Minibinder designs against a RinA-family phage transcriptional activator from Trichococcus

The surface this binder covers is largely helical, with aliphatic and methionine side chains set among polar and charged ones. It belongs to a RinA-family phage transcriptional activator from Trichococcus, shown here as what may be a single domain. Every structure and every statement about binding comes from computation, with nothing measured.

Target sequence: MKNYTRDYLKGVLREYPSLEKEIHKRRESILNPDSMRVDENTGGIRGSEVGRPTEAVAVKIMDDEGINNLLMHKNAIEITLSQFNKDVQNVVKLRYFEQLCQADVSEQLGLTVAAIRVSENAFLNRLARKLKLMG

Starting binder: HNPNGKSPAELERERKMREYKRLEREIVERELAKAKARSPSGKLTLDQISDIVIDAAYRALAAVN

The two are predicted to dock like this:
């Protein structure tokens, strides 16, 4: 695996704890656009075309590339976690979600740094495959 | 060797993305209809719609992965 791909995947993992919050933020931006909202200047009688808000809102969220990307990252991480045992899951949680260094994870989990490195590499390789949607 | 400019991996990813979006739309349409039928007013809040769409995306992604 190339170094820049590995660094990218580590970044994706470090952002995992905030992904749900970021999805919510982007959803709120779509639902309440600051400059595109129907202005209170009351210029449009047609501005109350709320007769189809359900489908229009759903389409806006489904088509948002930012939300789609965040959902794909979240899904890939969660599926990849489920494919490993608890030791690997705990290594990933402490190393990336809590951002502890390998020495601290070694002490906390009772694993050697070499075992931690093997676990991280195996996880990153599987995550790369999931993000390519290869199954 | 792929002479048409796209690798087999790229073609499979594009196929999976098309299937994901197709499934998401099907689930959204079905779940919105069900939620409207349960609503006394026939209307849904923005939060209800958004939750349905995001849950549908999770379900569709799981189905193609």
């Amino acid at each position: 695996m190339k170094n820049y791909t590995r660094d990218y995947l580590k970044g994706v993992l470090r952002e995992y704890p905030s992904l749900e919050k970021e999805i919510h933020k982007r959803r709120e931006s779509i639902l309440n656009p600051d400059s595109m909202r129907v202005d209170e200047n009351t210029g449009g009688i047609r501005g109350s075309e709320v007769g189809r808000p359900t489908e229009a809102v759903a389409v806006k969220i489904m088509d948002d590339e930012g939300i789609n990307n965040l959902l794909m990252h979240k899904n890939a991480i969660e599926i990849t976690l489920s494919q490993f045992n608890k030791d690997v899951q705990n290594v990933v949680k402490l190393r990336y979600f809590e951002q502890l260094c390998q020495a601290d994870v070694s002490e906390q989990l009772g694993l050697t740094v070499a075992a931690i490195r093997v676990s991280e590499n195996a996880f990153l390789n599987r995550l790369a495959r999931k993000l390519k949607l290869m199954g | 060797h792929n002479p048409n400019g796209k690798s087999p991996a790229e073609l499979e990813r594009e196929r999976k993305m098309r299937e994901y979006k197709r499934l998401e739309r099907e689930i959204v349409e079905r779940e919105l209809a069900k939620a409207k039928a349960r609503s006394p007013s026939g209307k849904l809040t923005l939060d209800q719609i958004s939750d349905i769409v995001i849950d549908a995306a999770y379900r569709a992604l799981a189905a193609v992965n």

The 65-residue binder presents two helices. The first runs past target Thr54, Met62, Asn68 and Met72, and the second reaches from target Arg27 and Leu31 across Ile61 to Asn75. Replacements are always in the binder, and each design is compared with the parent sequence, the best one so far.

1. With Leu32 to Glu and Asn65 to Tyr, the predicted association deteriorates sharply. In the parent, Leu32 rests on target Thr54, while Asn65 hydrogen-bonds to target Asn75 and lies against Ile79. The variant has no reliable docked position, so either the new charge or the bulky terminal ring could be responsible.

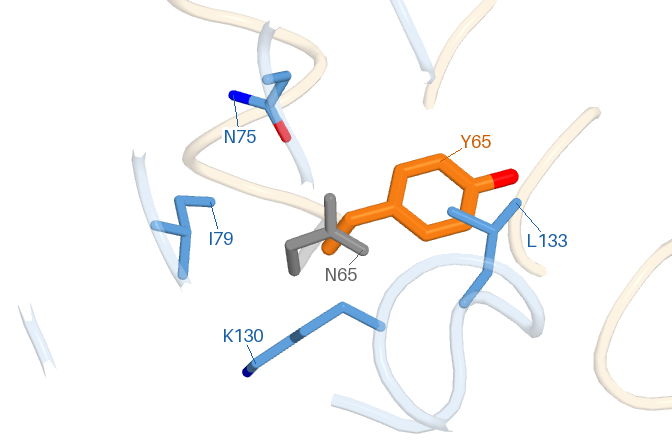
Asn65 to Tyr, overlaid on the parent's pose near target Asn75 and Ile79, with the old side chain gray, the new one orange and target residues blue. Each close-up shows one of several predicted models, with close polar atoms joined by dashes; the text follows the consensus of the predictions, so the two can differ.

2. With Leu46 to His, Val53 to Met and Ile54 to Val, the computed affinity falls steeply, and no convincing complex forms. Leu46 normally covers target Leu31 and Val57, Val53 sits among target Ala58, Ile61 and Met62, and Ile54 makes only glancing contacts. A longer methionine may crowd its site, though the effects cannot be separated.

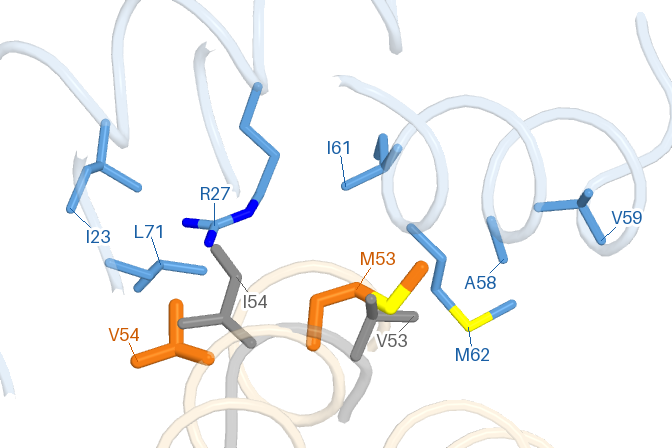
Val53 to Met and Ile54 to Val, with target Ile23, Ala58, Ile61, Met62 and Leu71.

3. Lys16 to Glu, Ile54 to Arg and Leu61 to Glu are predicted to be strongly affinity-reducing, and the binding mode becomes uncertain. Leu61 lies against target Leu71, Met72 and Asn75, whereas the other two only brush the target. Charges at 54 and 61 would face largely nonpolar surface, probably a poor exchange for water.

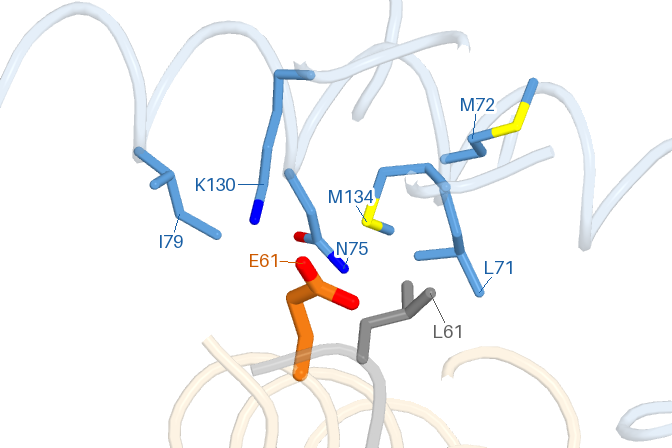
Leu61 to Glu, with target Leu71, Met72, Asn75 and Ile79.

4. With Glu24 to Trp and Val53 to His, the modelled association becomes much weaker, without a dependable pose. Both original side chains contact target Met62. Rings arriving on either side of that methionine may simply need more room than there is.

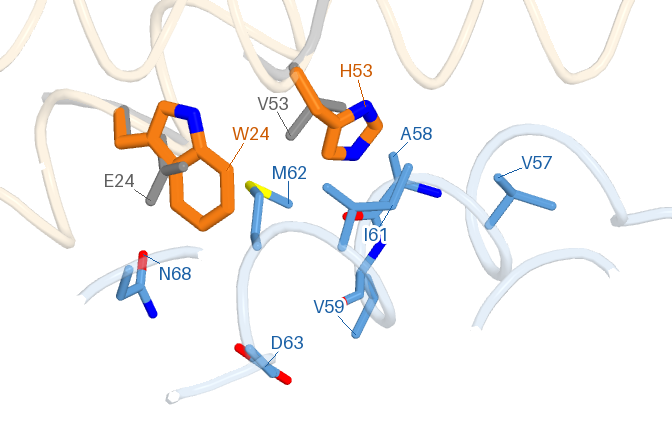
Val53 to His and Glu24 to Trp, overlaid on the parent's pose around target Ala58, Ile61 and Met62.

5. With Leu32 to Asn and Leu61 to Ala, the expected affinity drops a long way, and the binder cannot be placed reliably. The leucines cover target Thr54 and the target Leu71–Met72 patch, respectively. Giving up nonpolar surface at both ends of the interface is a plausible cause.

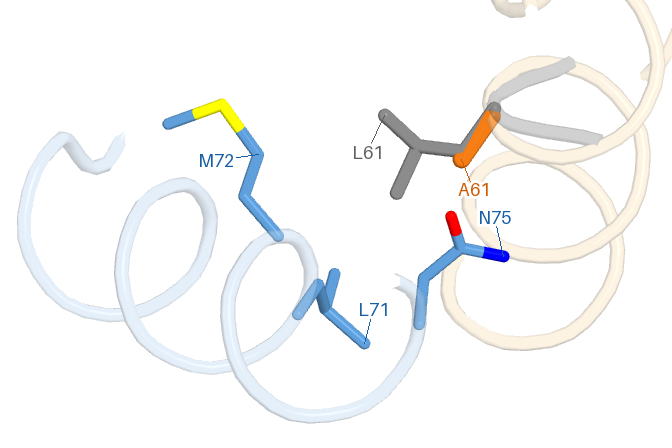
Leu61 to Ala, overlaid on the parent's pose beside target Leu71, Met72 and Asn75.

6. Ile49 to Val and Ser50 to Phe are predicted to be strongly affinity-enhancing. Valine keeps the contacts with target Thr54, Val57 and Ala58. Serine hydrogen-bonded to target Arg27, whereas phenylalanine lies against that arginine and reaches target Ile23, Ile61 and Ile67. Filling this hydrophobic hollow probably outweighs the lost salt bridge from binder Asp51 to target Arg27, although the ring is not tested alone. This becomes the parent sequence.

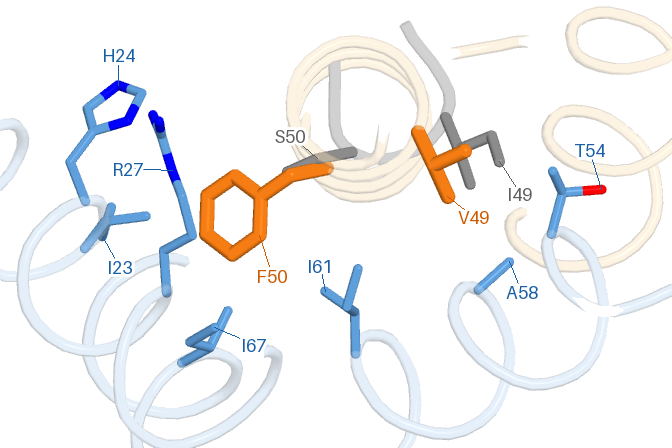
Ser50 to Phe and Ile49 to Val, with target Ile23, Arg27, Thr54, Ala58, Ile61 and Ile67.

7. With Lys16 to Pro and Phe50 to Leu, the computed association worsens greatly. Leucine touches target Arg27 and Leu31 but misses the isoleucines that the ring reached. Proline may also distort the first helix, where binder Lys21 loses its hydrogen bonds to target Met62 and Asn68. New salt bridges elsewhere appear not to compensate.

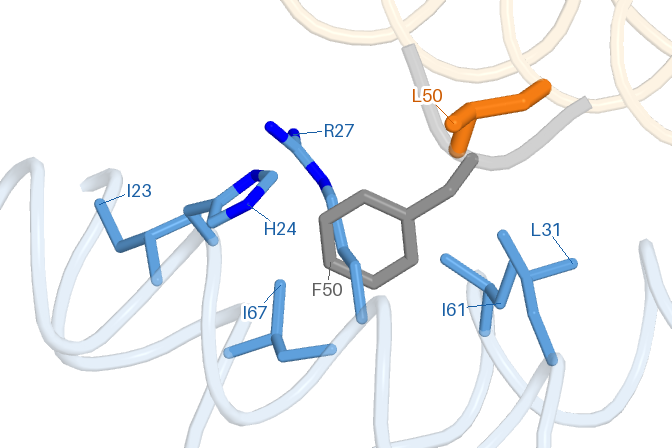
Phe50 to Leu, with target Ile23, Arg27, Leu31, Ile61 and Ile67.

8. With Val53 to Ala and Tyr58 to Trp, the predicted affinity falls. Tryptophan extends the tyrosine's contact with target Lys74 to Asn75 and Glu78, but alanine retains only target Ile61, letting go of Ala58 and Met62. Extra contact with a polar rim seems not to repay thinner packing at the centre.

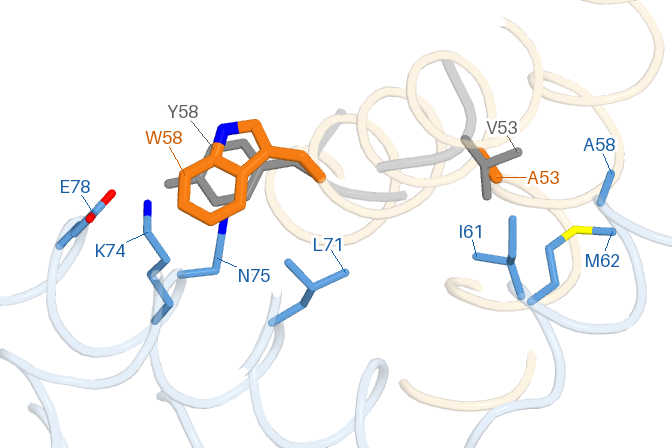
Tyr58 to Trp and Val53 to Ala, with target Ala58, Ile61, Met62, Lys74, Asn75 and Glu78.

9. Arg25 to Val and Leu46 to Asp are affinity-enhancing in the model. Position 25 only grazes the target either way. Aspartate gives up target Val57, keeps Leu31 and forms a salt bridge with Arg52, while binder Asp51 regains target Arg27. An acid plausibly suits this arginine-bearing edge, though the valine may contribute too. Both replacements are carried forward.

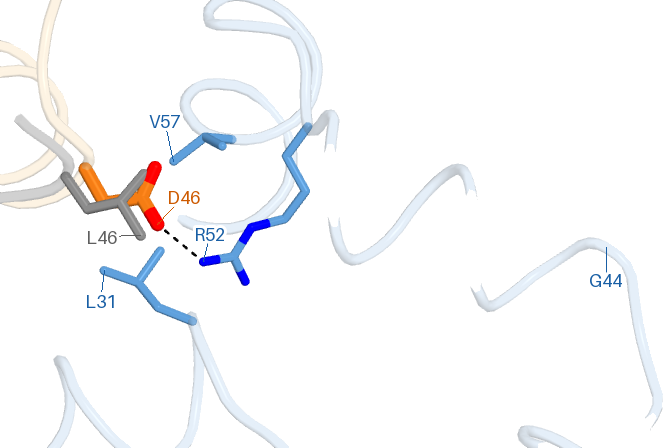
Leu46 to Asp, with target Leu31, Arg52 and Val57.

10. With Glu29 to Phe and Ile54 to Ser, the predicted association deteriorates badly, and no trustworthy pose emerges. Glu29 has no persistent target contact, while Ile54 in this parent touches target Ile23, Ile67 and Leu71. These contacts do not establish which replacement matters, and an effect on the binder's own fold is possible.

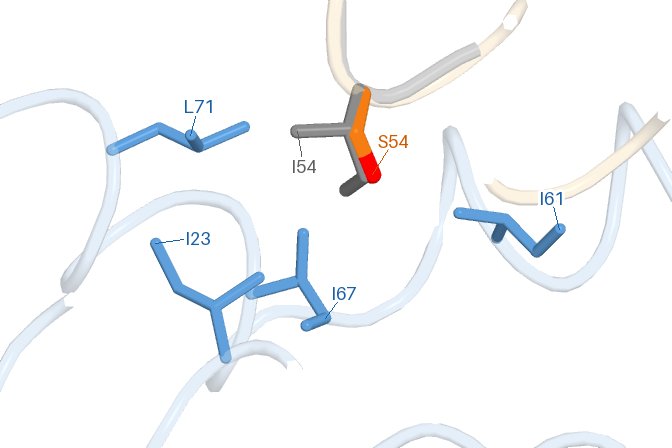
Ile54 to Ser, overlaid on the parent's pose near target Ile23, Ile67 and Leu71.

11. With Leu32 to Phe and Phe50 to His, the modelled affinity falls sharply, leaving the docking unresolved. Histidine offers a ring, but a smaller, polar one that is probably ill suited to target Ile23, Ile61 and Ile67. The added bulk beside target Thr54 may also cost something.

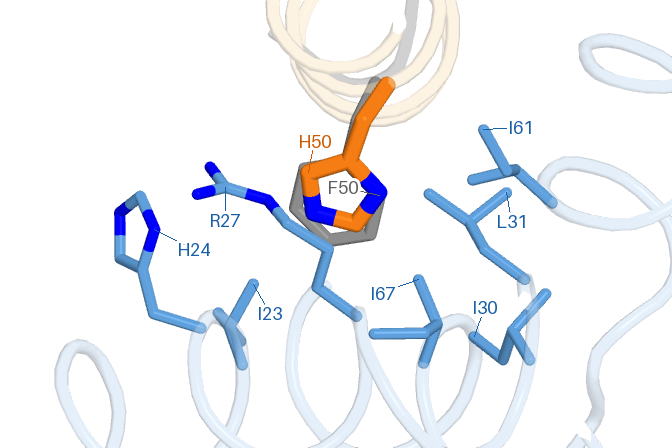
Phe50 to His, overlaid on the parent's pose among target Ile23, Arg27, Ile61 and Ile67.

12. Val25 to Arg, Asp46 to Lys and Val49 to Ile come out roughly affinity-neutral in the prediction, and the parent stays. Arginine is still marginal, and isoleucine covers the same target residues as valine. Lysine loses the bridge to target Arg52 but hydrogen-bonds to the backbone of target Leu31, while binder Tyr20 and Lys21 regain target Asn68. The salt bridge therefore looks dispensable.

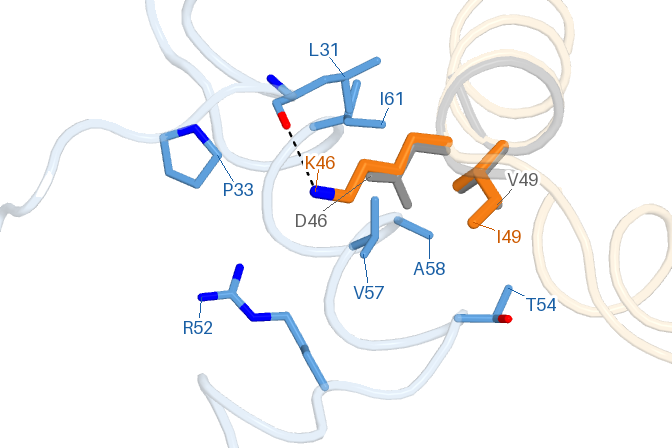
Val49 to Ile and Asp46 to Lys, with target Leu31, Arg52, Thr54, Val57 and Ala58.

13. With Glu19 to Leu and Asp46 to His, the expected association weakens drastically, and the complex is poorly defined. Glu19 makes no lasting target contact, while Asp46 meets target Leu31 and Arg52. Since lysine is tolerated at 46, losing the acid is an insufficient explanation, and the contacts offer no better one.

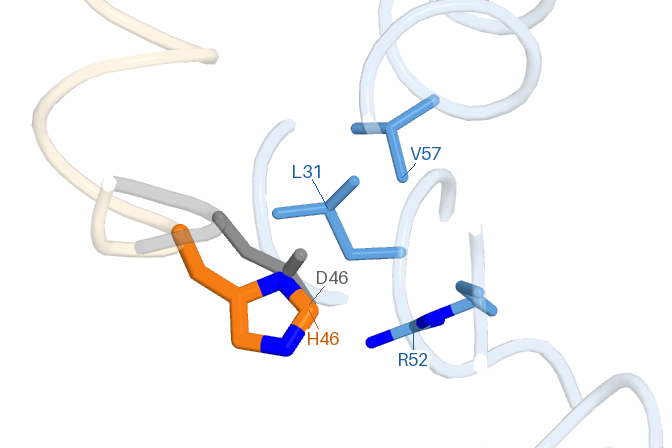
Asp46 to His, overlaid on the parent's pose beside target Leu31, Arg52 and Val57.

14. With Phe50 to Arg and Ala62 to Arg, the computed affinity drops heavily, with no settled binding mode. Ala62 only skims target Asn75 and Ile79. The likelier problem is position 50, where a positive charge replaces a ring lodged between the target's isoleucines and its Arg27.

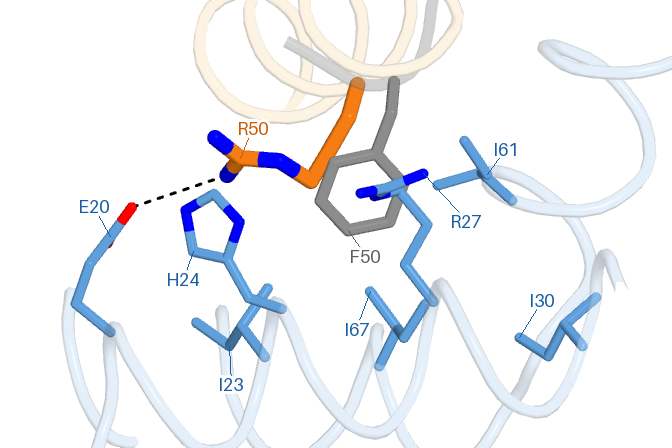
Phe50 to Arg, with target Ile23, Arg27, Ile61 and Ile67.

15. Arg13 to Ile and Lys21 to Met are predicted to be severely affinity-reducing, and the binder's placement is doubtful. Arg13 lies along target Lys132, Leu133 and Gly135, and Lys21 donates a hydrogen bond to the backbone of target Met62. Isoleucine lacks the reach and methionine the donor, so the first helix may lose both footholds.

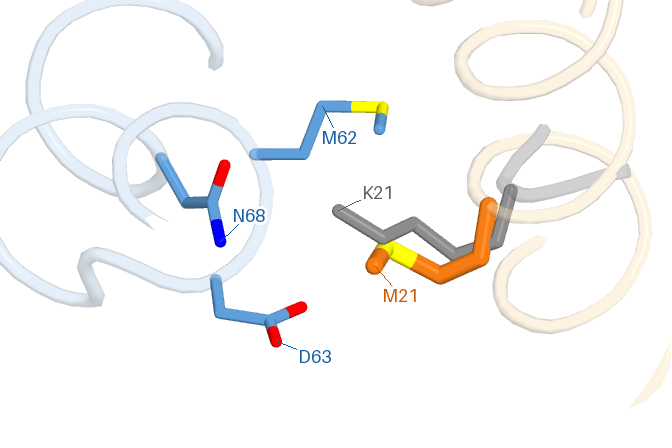
Lys21 to Met, overlaid on the parent's pose near target Met62, Asp63 and Asn68.

16. With Asn4 to Ser, Val49 to Ile and Ile54 to Glu, the modelled association deteriorates greatly and yields no credible pose. Asn4 has no stable target contact, and isoleucine has already been accommodated at 49. Suspicion falls on the carboxylate at 54, which would face target Ile23, Ile67 and Leu71.

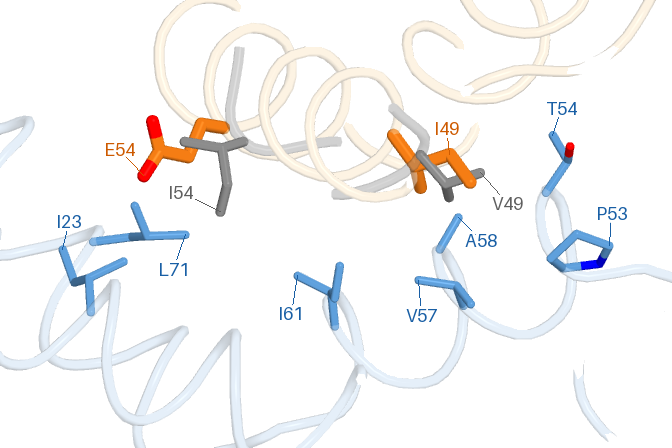
Ile54 to Glu and Val49 to Ile, with target Ile23, Thr54, Val57, Ala58 and Leu71.

17. With Tyr20 to Arg and Val53 to Ala, the predicted affinity falls far. Position 20 just grazes target Asn68 before and after. Alanine again loses target Ala58 and Met62, and binder Met17, Asp51 and Asn65 also lose contacts. The recurrence suggests that valine helps seat the helix, though both alanine designs carry another replacement.

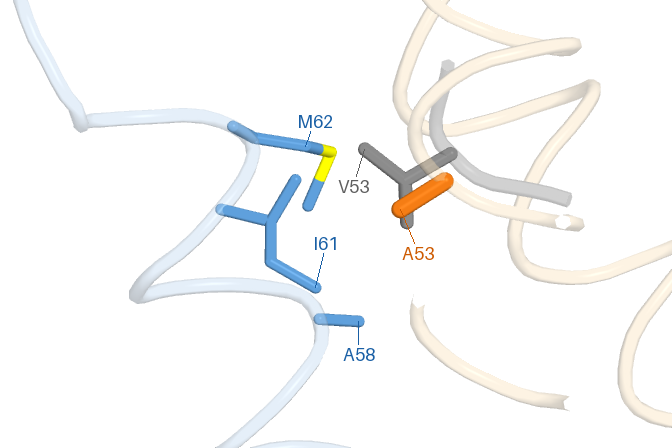
Val53 to Ala, with target Ala58, Ile61 and Met62.

18. Glu24 to Tyr and Asp51 to Gly are strongly affinity-reducing by prediction. Tyrosine still lies on target Met62, but binder Lys21 and Val53 lose their hold on that residue, perhaps displaced by the ring. Glycine removes the salt bridge to target Arg27 and may loosen the second helix.

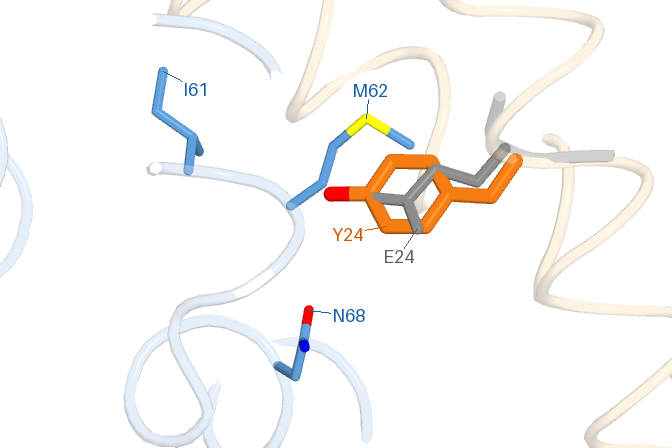
Glu24 to Tyr, with target Ile61, Met62 and Asn68.

19. With Lys16 to Ala, Lys36 to Glu and Ile54 to Ser, the predicted association improves. Alanine settles against target Leu133, which lysine only brushed. Glutamate trades a salt bridge with target Glu55 for a hydrogen bond to target Thr54. Serine gives up the isoleucine's packing, while binder Tyr20, Tyr58 and Leu61 gain target Met72, Ile79 and Ala76, respectively. The binder may be reseating slightly, and all three replacements are kept. Serine is evidently tolerable here, which points toward Phe29, or that particular pairing, in design 10.

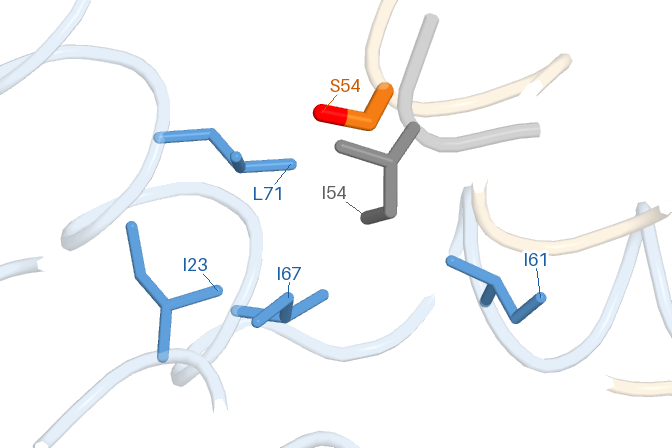
Ile54 to Ser, with target Ile23, Ile61, Ile67 and Leu71.

Design 19 is the best overall, with a confidently modelled interface and predicted binding far stronger than at the start. It combines Lys16 to Ala, Arg25 to Val, Lys36 to Glu, Leu46 to Asp, Ile49 to Val, Ser50 to Phe and Ile54 to Ser.

Final binder: HNPNGKSPAELERERAMREYKRLEVEIVERELAKAEARSPSGKLTDDQVFDIVSDAAYRALAAVN

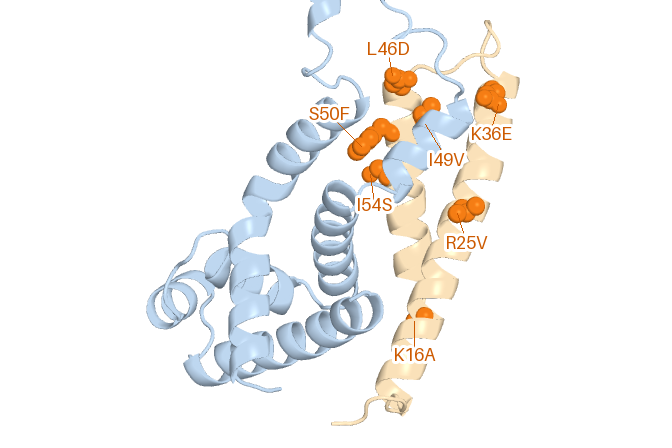
The final complex, with the target pale blue, the binder pale orange and side chains that differ from the start as orange spheres.

The predictions favor a hydrophobic centre on the binder's second helix: phenylalanine at 50 against target Ile23, Arg27, Ile61 and Ile67, a compact valine at 53 against target Ala58, Ile61 and Met62, and valine or isoleucine at 49. Leucines at 32 and 61 hold the ends, the latter finishing near target Ala76, Ile79 and Met134. Around these, the favored design has Asp51 pairing with target Arg27, Lys21 bonding to the target Met62 backbone, and Arg13 and Ala16 against target Leu133. Position 46 accepts either charge, and position 54 can be small and polar.

The predictions argue against leucine, histidine or arginine at 50, shrinking or enlarging 53, charges at 54 or 61, aromatics at 24, histidine at 46, and replacing either end leucine. Every design changes several residues at once, so these preferences remain inferences, firmest where a pattern recurs.